Engineer: The target is the HicB-like antitoxin of toxin-antitoxin system domain-containing protein from unclassified Armatimonadota.

Target sequence: MIRRYKVEVTTNNTGWVSVRVPAVPGVHAEAHTREQALQFAATSVSSHLKSTAASGGQVPDSDVDAIVVDV

Starting minibinder sequence: MKRLRVRFNRDTGEVTVEDLPPGVSEEIVEMGKDLARKFAKKFPDAKPLPALVFLRMPDGEEYMFHFEFFTDEDQ

Modelled complex:
């Protein structure tokens, strides 16, 4: 099952990128690039939530936003 | 917070945990190793810089996994 979560991406003064997922506050990742931090966060959150579901715990609902564009 | 240094050898696929603090269960150690293997699959040809994953378990204990991916030439 695919779930979608908003992320919060910040960069500190030393250039490390931190990715937090507000719906999953127990897991976050830090890496030297935005792409790596996003990938580590996504993989870690996915692994964590699969473990939670396997143990009978609740998996947060997706964060879903829609943009309607009139052309 | 307990820090685990998790190292993945890109040449052999071997995963080791170094600098293991006391009181870390085998379950947590294996969790870190499994994450390293999953990350290595996503980066099959690259050597990503060290990365950190922070995890809070239901018992309130917090862990920081410090991942390093290396080849024998890196040593």
């Amino acid at each position: 099952m695919i779930r979608r979560y908003k992320v919060e991406v910040t960069t500190n003064n030393t250039g490390w990128v931190s990715v937090r997922v507000p719906a999953v506050p127990g897991v976050h990742a830090e890496a030297h690039t935005r792409e790596q931090a996003l990938q580590f966060a996504a993989t870690s959150v996915s692994s964590h939530l699969k473990s939670t579901a396997a143990s009978g715990g609740q998996v947060p609902d997706s964060d879903v936003d829609a943009i309607v564009v009139d052309v | 917070m307990k820090r685990l240094r998790v190292r993945f050898n890109r040449d052999t696929g071997e995963v080791t945990v170094e600098d293991l603090p006391p009181g870390v269960s085998e379950e947590i150690v294996e969790m870190g190793k499994d994450l390293a293997r999953k990350f290595a699959k996503k980066f099959p040809d690259a050597k990503p810089l060290p990365a950190l994953v922070f995890l809070r378990m239901p018992d309130g204990e917090e862990y920081m996994f410090h991942f390093e991916f290396f080849t024998d030439e890196d040593q």

All structures and binding effects discussed here are computed predictions, not experimental measurements.

Does the binder mutation L55M compromise binding relative to the starting sequence?

Analyst: No, it's a predicted improvement. On the binder's third strand, L55 touches target H48. Methionine keeps that contact and also reaches target V27 and S44, so its longer, flexible side chain probably fits better between the target's strand and helix. This mutant becomes the parent sequence, on which further mutations are made.

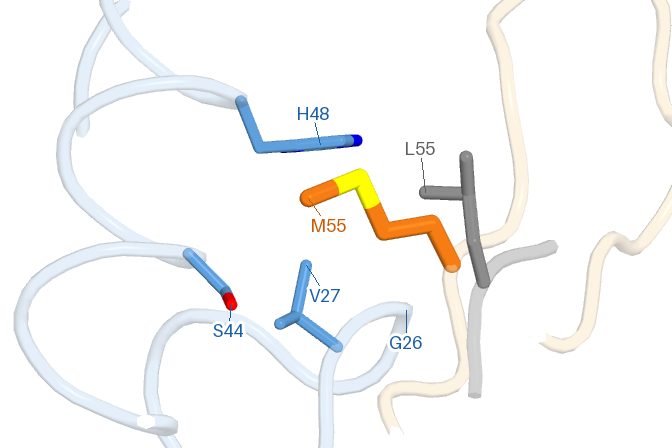
L55M is shown with the old side chain in gray, the new one in orange, and target G26, V27, S44 and H48 in blue. Each close-up shows one of several predicted models, with close polar atoms joined by dashes; only those that persist from model to model count as bonds in the text.

Engineer: What's the binding outcome of F39W?

Analyst: A predicted reduction. F39, in the binder's first helix, rests against target F40 and T43. Tryptophan keeps F40 but trades T43 for target Q36, suggesting that the larger ring sits less comfortably along the target helix. The parent sequence keeps F39.

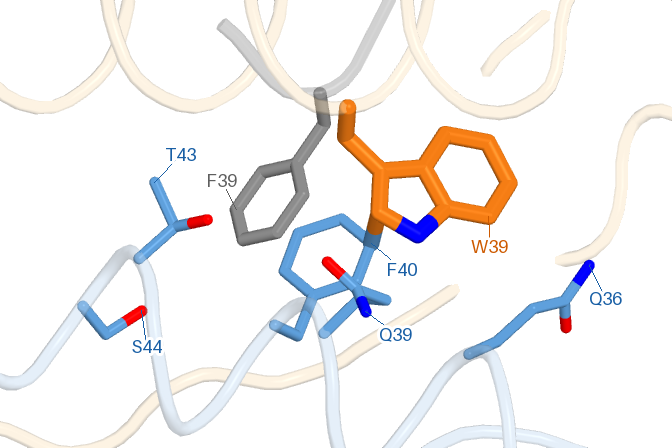
F39W is shown with target Q36, Q39, F40, T43 and S44.

Engineer: With the A51L mutant, does the binder become less sticky toward the target?

Analyst: Yes, it's predicted to be far less sticky. A51, on the binder's third strand, lies against target F40. With leucine there is no reliable bound arrangement, so its contacts can't be described. The likely problem is too little room for a branched side chain, and alanine stays.

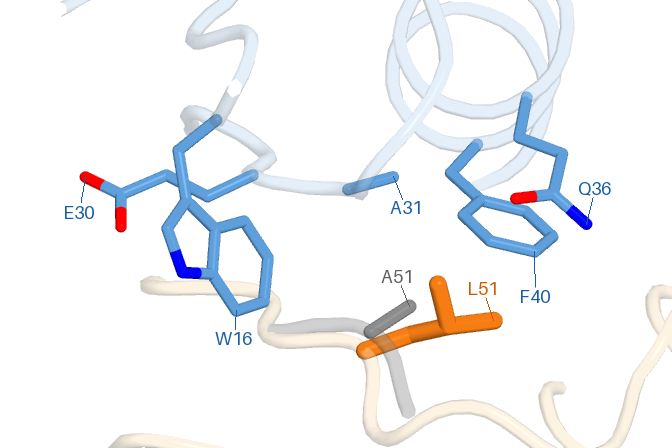
A51L is shown with target W16, E30, A31, Q36 and F40.

Engineer: For F43H, which way does binding move, if at all?

Analyst: Essentially no change is predicted. F43, in a binder loop, touches target E35, Q36 and Q39. Histidine contacts only Q39 but forms a hydrogen bond with it, which may offset the smaller contact surface. The mutation isn't carried forward.

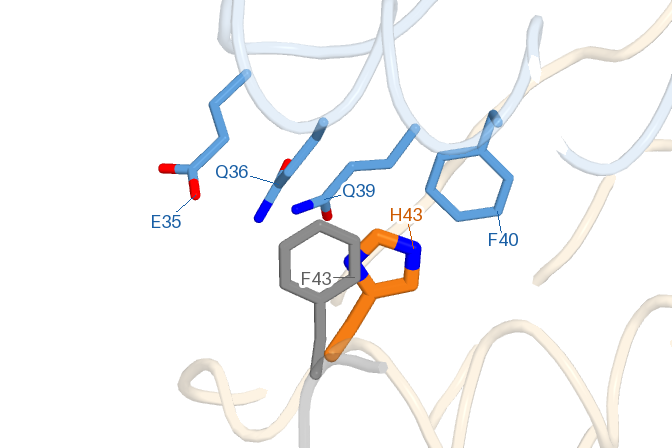
F43H is shown with target E35, Q36, Q39 and F40.

Engineer: Does F67N compromise binding relative to the parent sequence?

Analyst: Yes, it's predicted to. F67, on the binder's fourth strand, has no steady target contact in this parent, whereas asparagine touches target F40, so the contacts don't explain the loss. The aromatic ring may support the binder's own fold in a way a small polar group cannot. F67 stays.

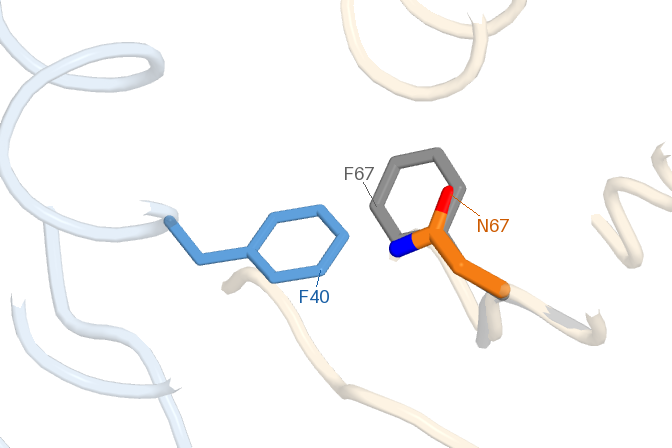
F67N is shown with target F40.

Engineer: What does L35I do to binding?

Analyst: It improves predicted binding. L35, in the binder's first helix, touches target T43, while isoleucine meets F40, T43, S44 and S47 along the target helix. Branching closer to the backbone seems to suit this surface.

Nearby contacts shift too. Binder E27 gains a hydrogen bond to target S51, and binder M31 reaches target S47. Binder F39 trades target T43 for Q36, which binder F43 releases. L35I joins L55M in the parent sequence.

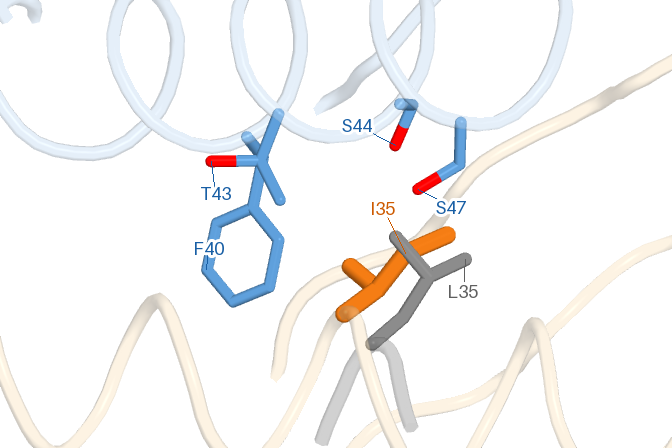
L35I is shown with target F40, T43, S44 and S47.

Engineer: With F39Y, does the binder become less sticky?

Analyst: No, it's expected to be about equally sticky. Both rings lie against target Q36, Q39 and F40, and tyrosine adds a hydrogen bond to Q36. That bond may only repay the cost of taking the polar groups out of water. The parent sequence is unchanged.

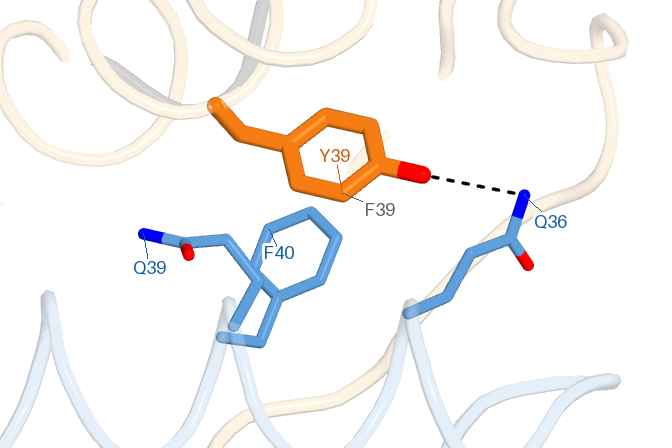
F39Y is shown with target Q36, Q39 and F40.

Engineer: For A51I, indicate the direction of any change in binding.

Analyst: Downward: predicted binding deteriorates. Isoleucine touches target A31 and F40, as alanine now does, but other contacts disappear: binder F39 with target Q36, binder K42 with target Q39, and binder F43 with target E35. Taken with A51L, this suggests that bulk here pushes neighboring parts of the interface apart. A51 is retained.

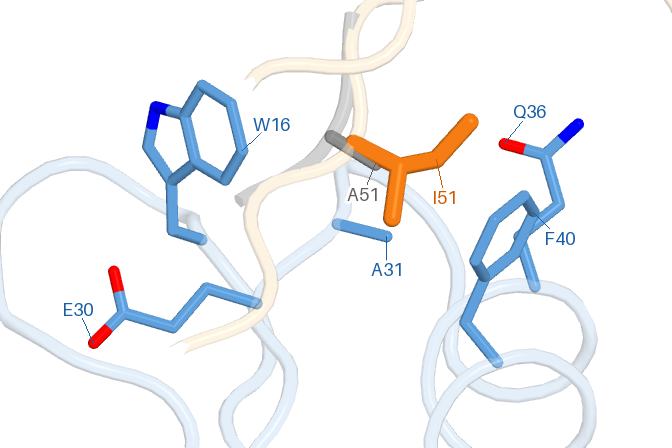
A51I is shown with target W16, E30, A31, Q36 and F40.

Engineer: Does K42T compromise binding?

Analyst: No, it roughly matches the parent sequence in the predictions. Lysine and threonine both touch target Q39 from the binder's first helix, so neither the length nor the positive charge of lysine appears necessary. The parent keeps K42.

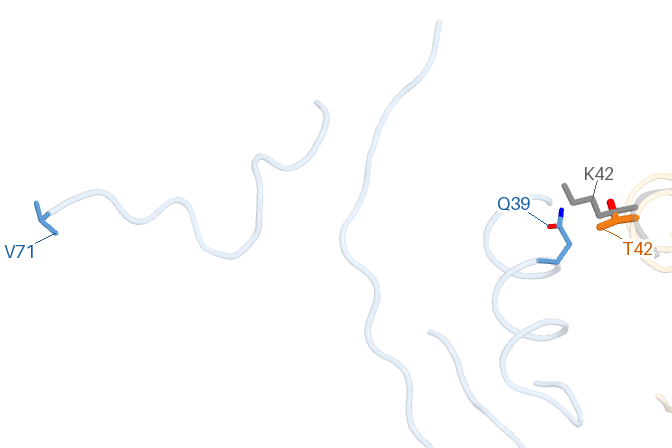
K42T is shown with target Q39 and V71.

Engineer: What's the binding outcome of V53M?

Analyst: A large predicted reduction. V53, on the binder's third strand, sits against target F40 and S44, and so does methionine. Although binder F43 regains target Q36, binder F54 loses its contact with target E30, binder R56 no longer nestles against target G26, and binder F69 leaves target F40.

Valine is compact and well suited to strands, and the longer methionine probably disturbs how this strand seats against the target. V53 stays.

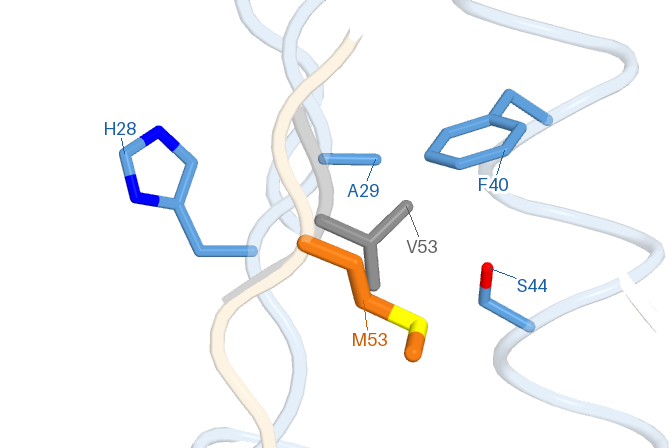
V53M is shown with target H28, A29, F40 and S44.

Engineer: Does the A46L mutant become less sticky toward the target?

Analyst: No, it's modelled as about equally sticky. A46, in a binder loop, makes no lasting target contact. Leucine just grazes target Q36, and binder L49 gains a backbone hydrogen bond to that same residue. These additions seem too peripheral to matter, and the mutation isn't kept.

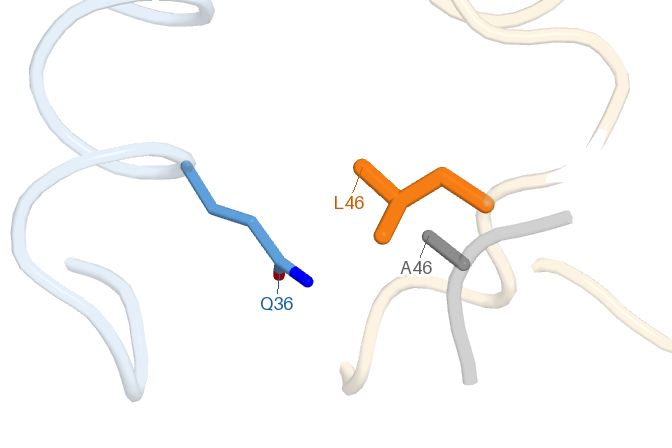
A46L is shown with target Q36.

Engineer: For K42Q, what is the direction of any change?

Analyst: There is no clear predicted shift either way. Glutamine keeps lysine's contact with target Q39 and adds a hydrogen bond to it. Together with K42T, this suggests a tolerant position where an extra polar contact is worth little. K42 remains.

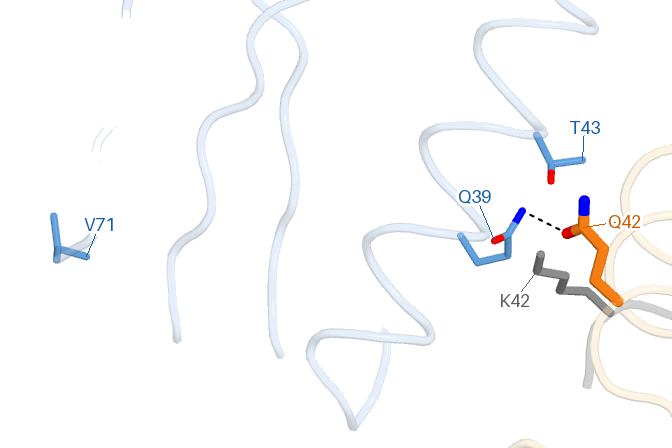
K42Q is shown with target Q39, T43 and V71.

Engineer: Does E27P compromise binding relative to the parent sequence?

Analyst: No, predicted binding is about the same. E27, in the binder's first helix, hydrogen bonds to target S51, while proline has no persistent target contact. That bond appears dispensable. Proline often disrupts helices but may be tolerated here because it falls near the start of one. The parent keeps E27.

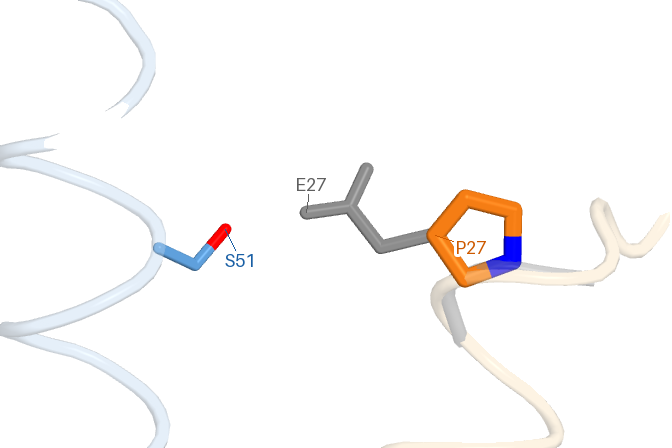
E27P is shown with target S51.

Engineer: What happens to binding with L49G?

Analyst: No meaningful shift is predicted. L49, in a binder loop, leans on target H32. Glycine gives up that contact, and its backbone forms a hydrogen bond to target Q36. Either the changes balance or neither contributes much. L49 stays.

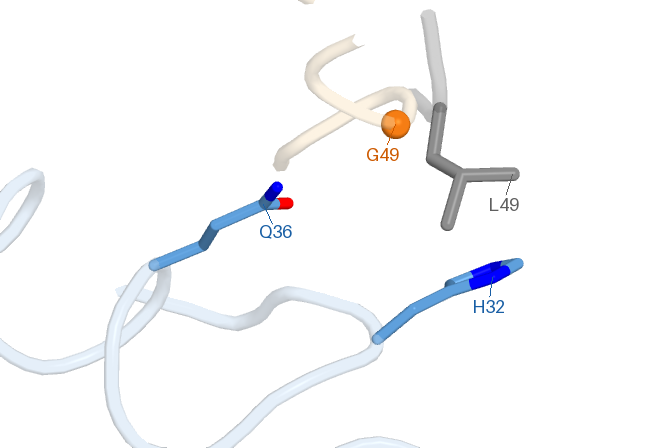
L49G is shown with target H32 and Q36.

Engineer: With L52N, does the binder become less sticky?

Analyst: No, it's predicted to hold about as well. L52, on the binder's third strand, pairs with target E30 through a hydrogen bond between their backbones, and asparagine preserves it. The backbone seems to do the work at this position. The parent sequence is unchanged.

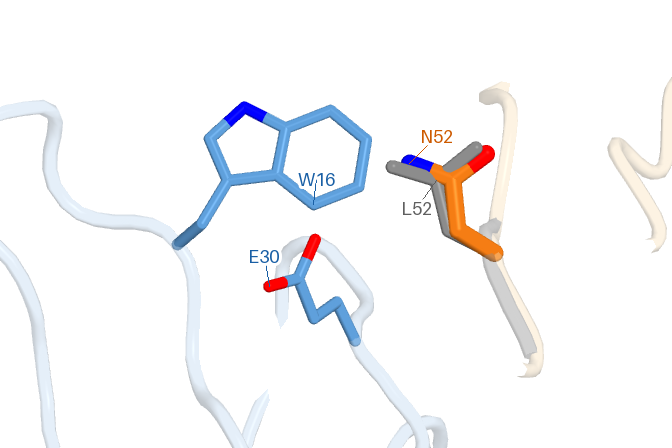
L52N is shown with target W16 and E30.

Engineer: For F39N, indicate the direction of any change in binding.

Analyst: Upward: predicted binding improves. Phenylalanine touches target Q36, Q39 and F40. Asparagine lets go of Q36, keeps the others, and forms hydrogen bonds to the backbone of target F40 and to target T43. Meanwhile, binder F43 picks up target Q36, and binder I35 loses target T43.

Tryptophan fares worse here and tyrosine's hydrogen bond brings no gain, so the benefit probably comes from a compact polar group placed close against the target helix. F39N joins the parent sequence.

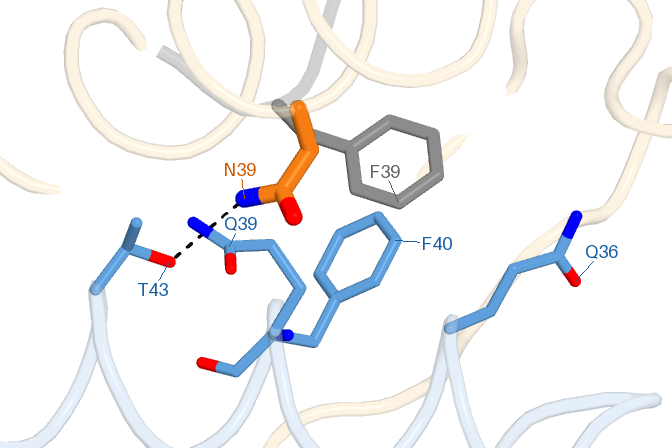
F39N is shown with target Q36, Q39, F40 and T43.

Engineer: Does R56M compromise binding relative to that parent?

Analyst: Yes, it weakens predicted binding. R56, on the binder's third strand, touches target G26, pairs with its backbone, and makes a backbone hydrogen bond to target H48. Methionine retains all of this, but neighboring binder M57 loses contact with target H48. The position's own contacts don't explain the result, though the neighbor's shift or the lost positive charge might. R56 stays.

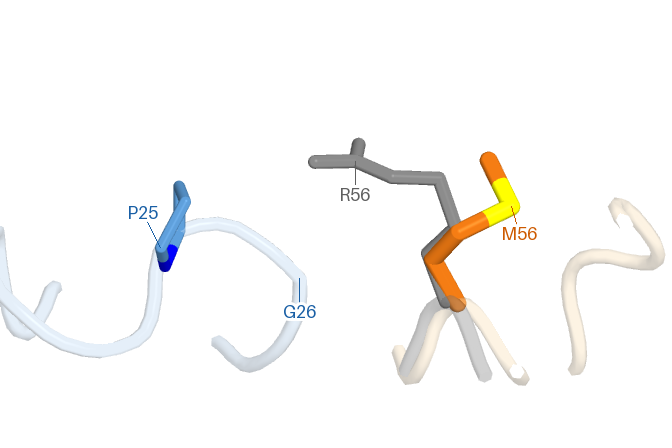
R56M is shown with target P25 and G26.

Engineer: What's the binding outcome of M55L?

Analyst: A predicted reduction. M55 touches target S44 and H48, and going back to leucine leaves only H48. Binder M31 gains contact with target H48, but binder M57 loses it, and binder R56 loses its backbone hydrogen bond to that residue. The bond from binder N39 to the backbone of target F40 also goes. Methionine seems to help seat the surrounding interface, and it stays.

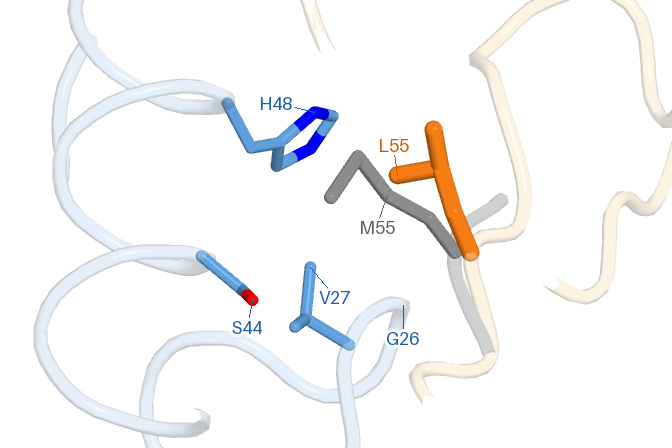
M55L is shown with target G26, V27, S44 and H48.

Engineer: Which sequence is best overall?

Analyst: The L35I/F39N/L55M mutant, which is predicted to bind far better than the starting sequence and has a confidently modelled interface.

Final sequence: MKRLRVRFNRDTGEVTVEDLPPGVSEEIVEMGKDIARKNAKKFPDAKPLPALVFMRMPDGEEYMFHFEFFTDEDQ

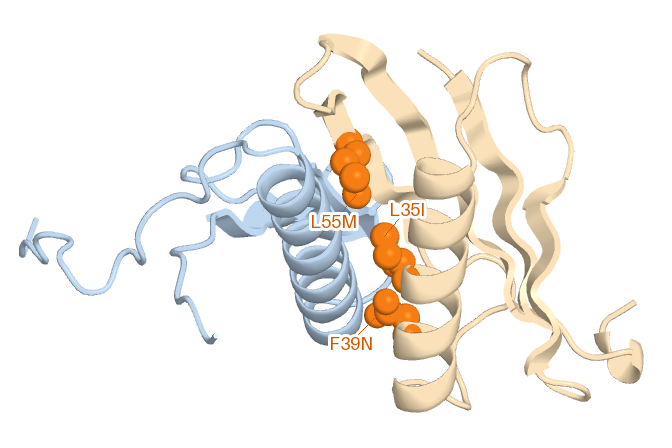
The final complex is shown with the target in pale blue, the binder in pale orange, and the L35I/F39N/L55M side chains as orange spheres.

Engineer: What does this target want from a binder?

Analyst: The predictions favor a strand and a helix working together. The backbones of binder L52, F54 and R56 pair with target E30, H28 and G26, while the binder's first helix lies along the target helix. Target F40 is central, surrounded by binder I35, N39, A51, V53, F67 and F69.

On the binder's helix, the favored choices are isoleucine at 35, whose shape fits against target F40, S44 and S47, and a compact, polar asparagine at 39, which hydrogen bonds to target T43 and the F40 backbone. On the binder's strand, they are a small alanine at 51, a compact valine at 53, and a flexible methionine at 55 that reaches target S44 and H48. Binder R56 and F67 are also worth keeping, though the reasons are less clear.

The predictions argue most strongly against extra bulk at binder positions 51 and 53, and they also disfavor tryptophan at 39. Binder positions 27, 42, 43, 46, 49 and 52 tolerate the mutations tried without improving, even where a hydrogen bond is added. The predicted gains come from side chains that fit closely along the target helix between F40 and H48.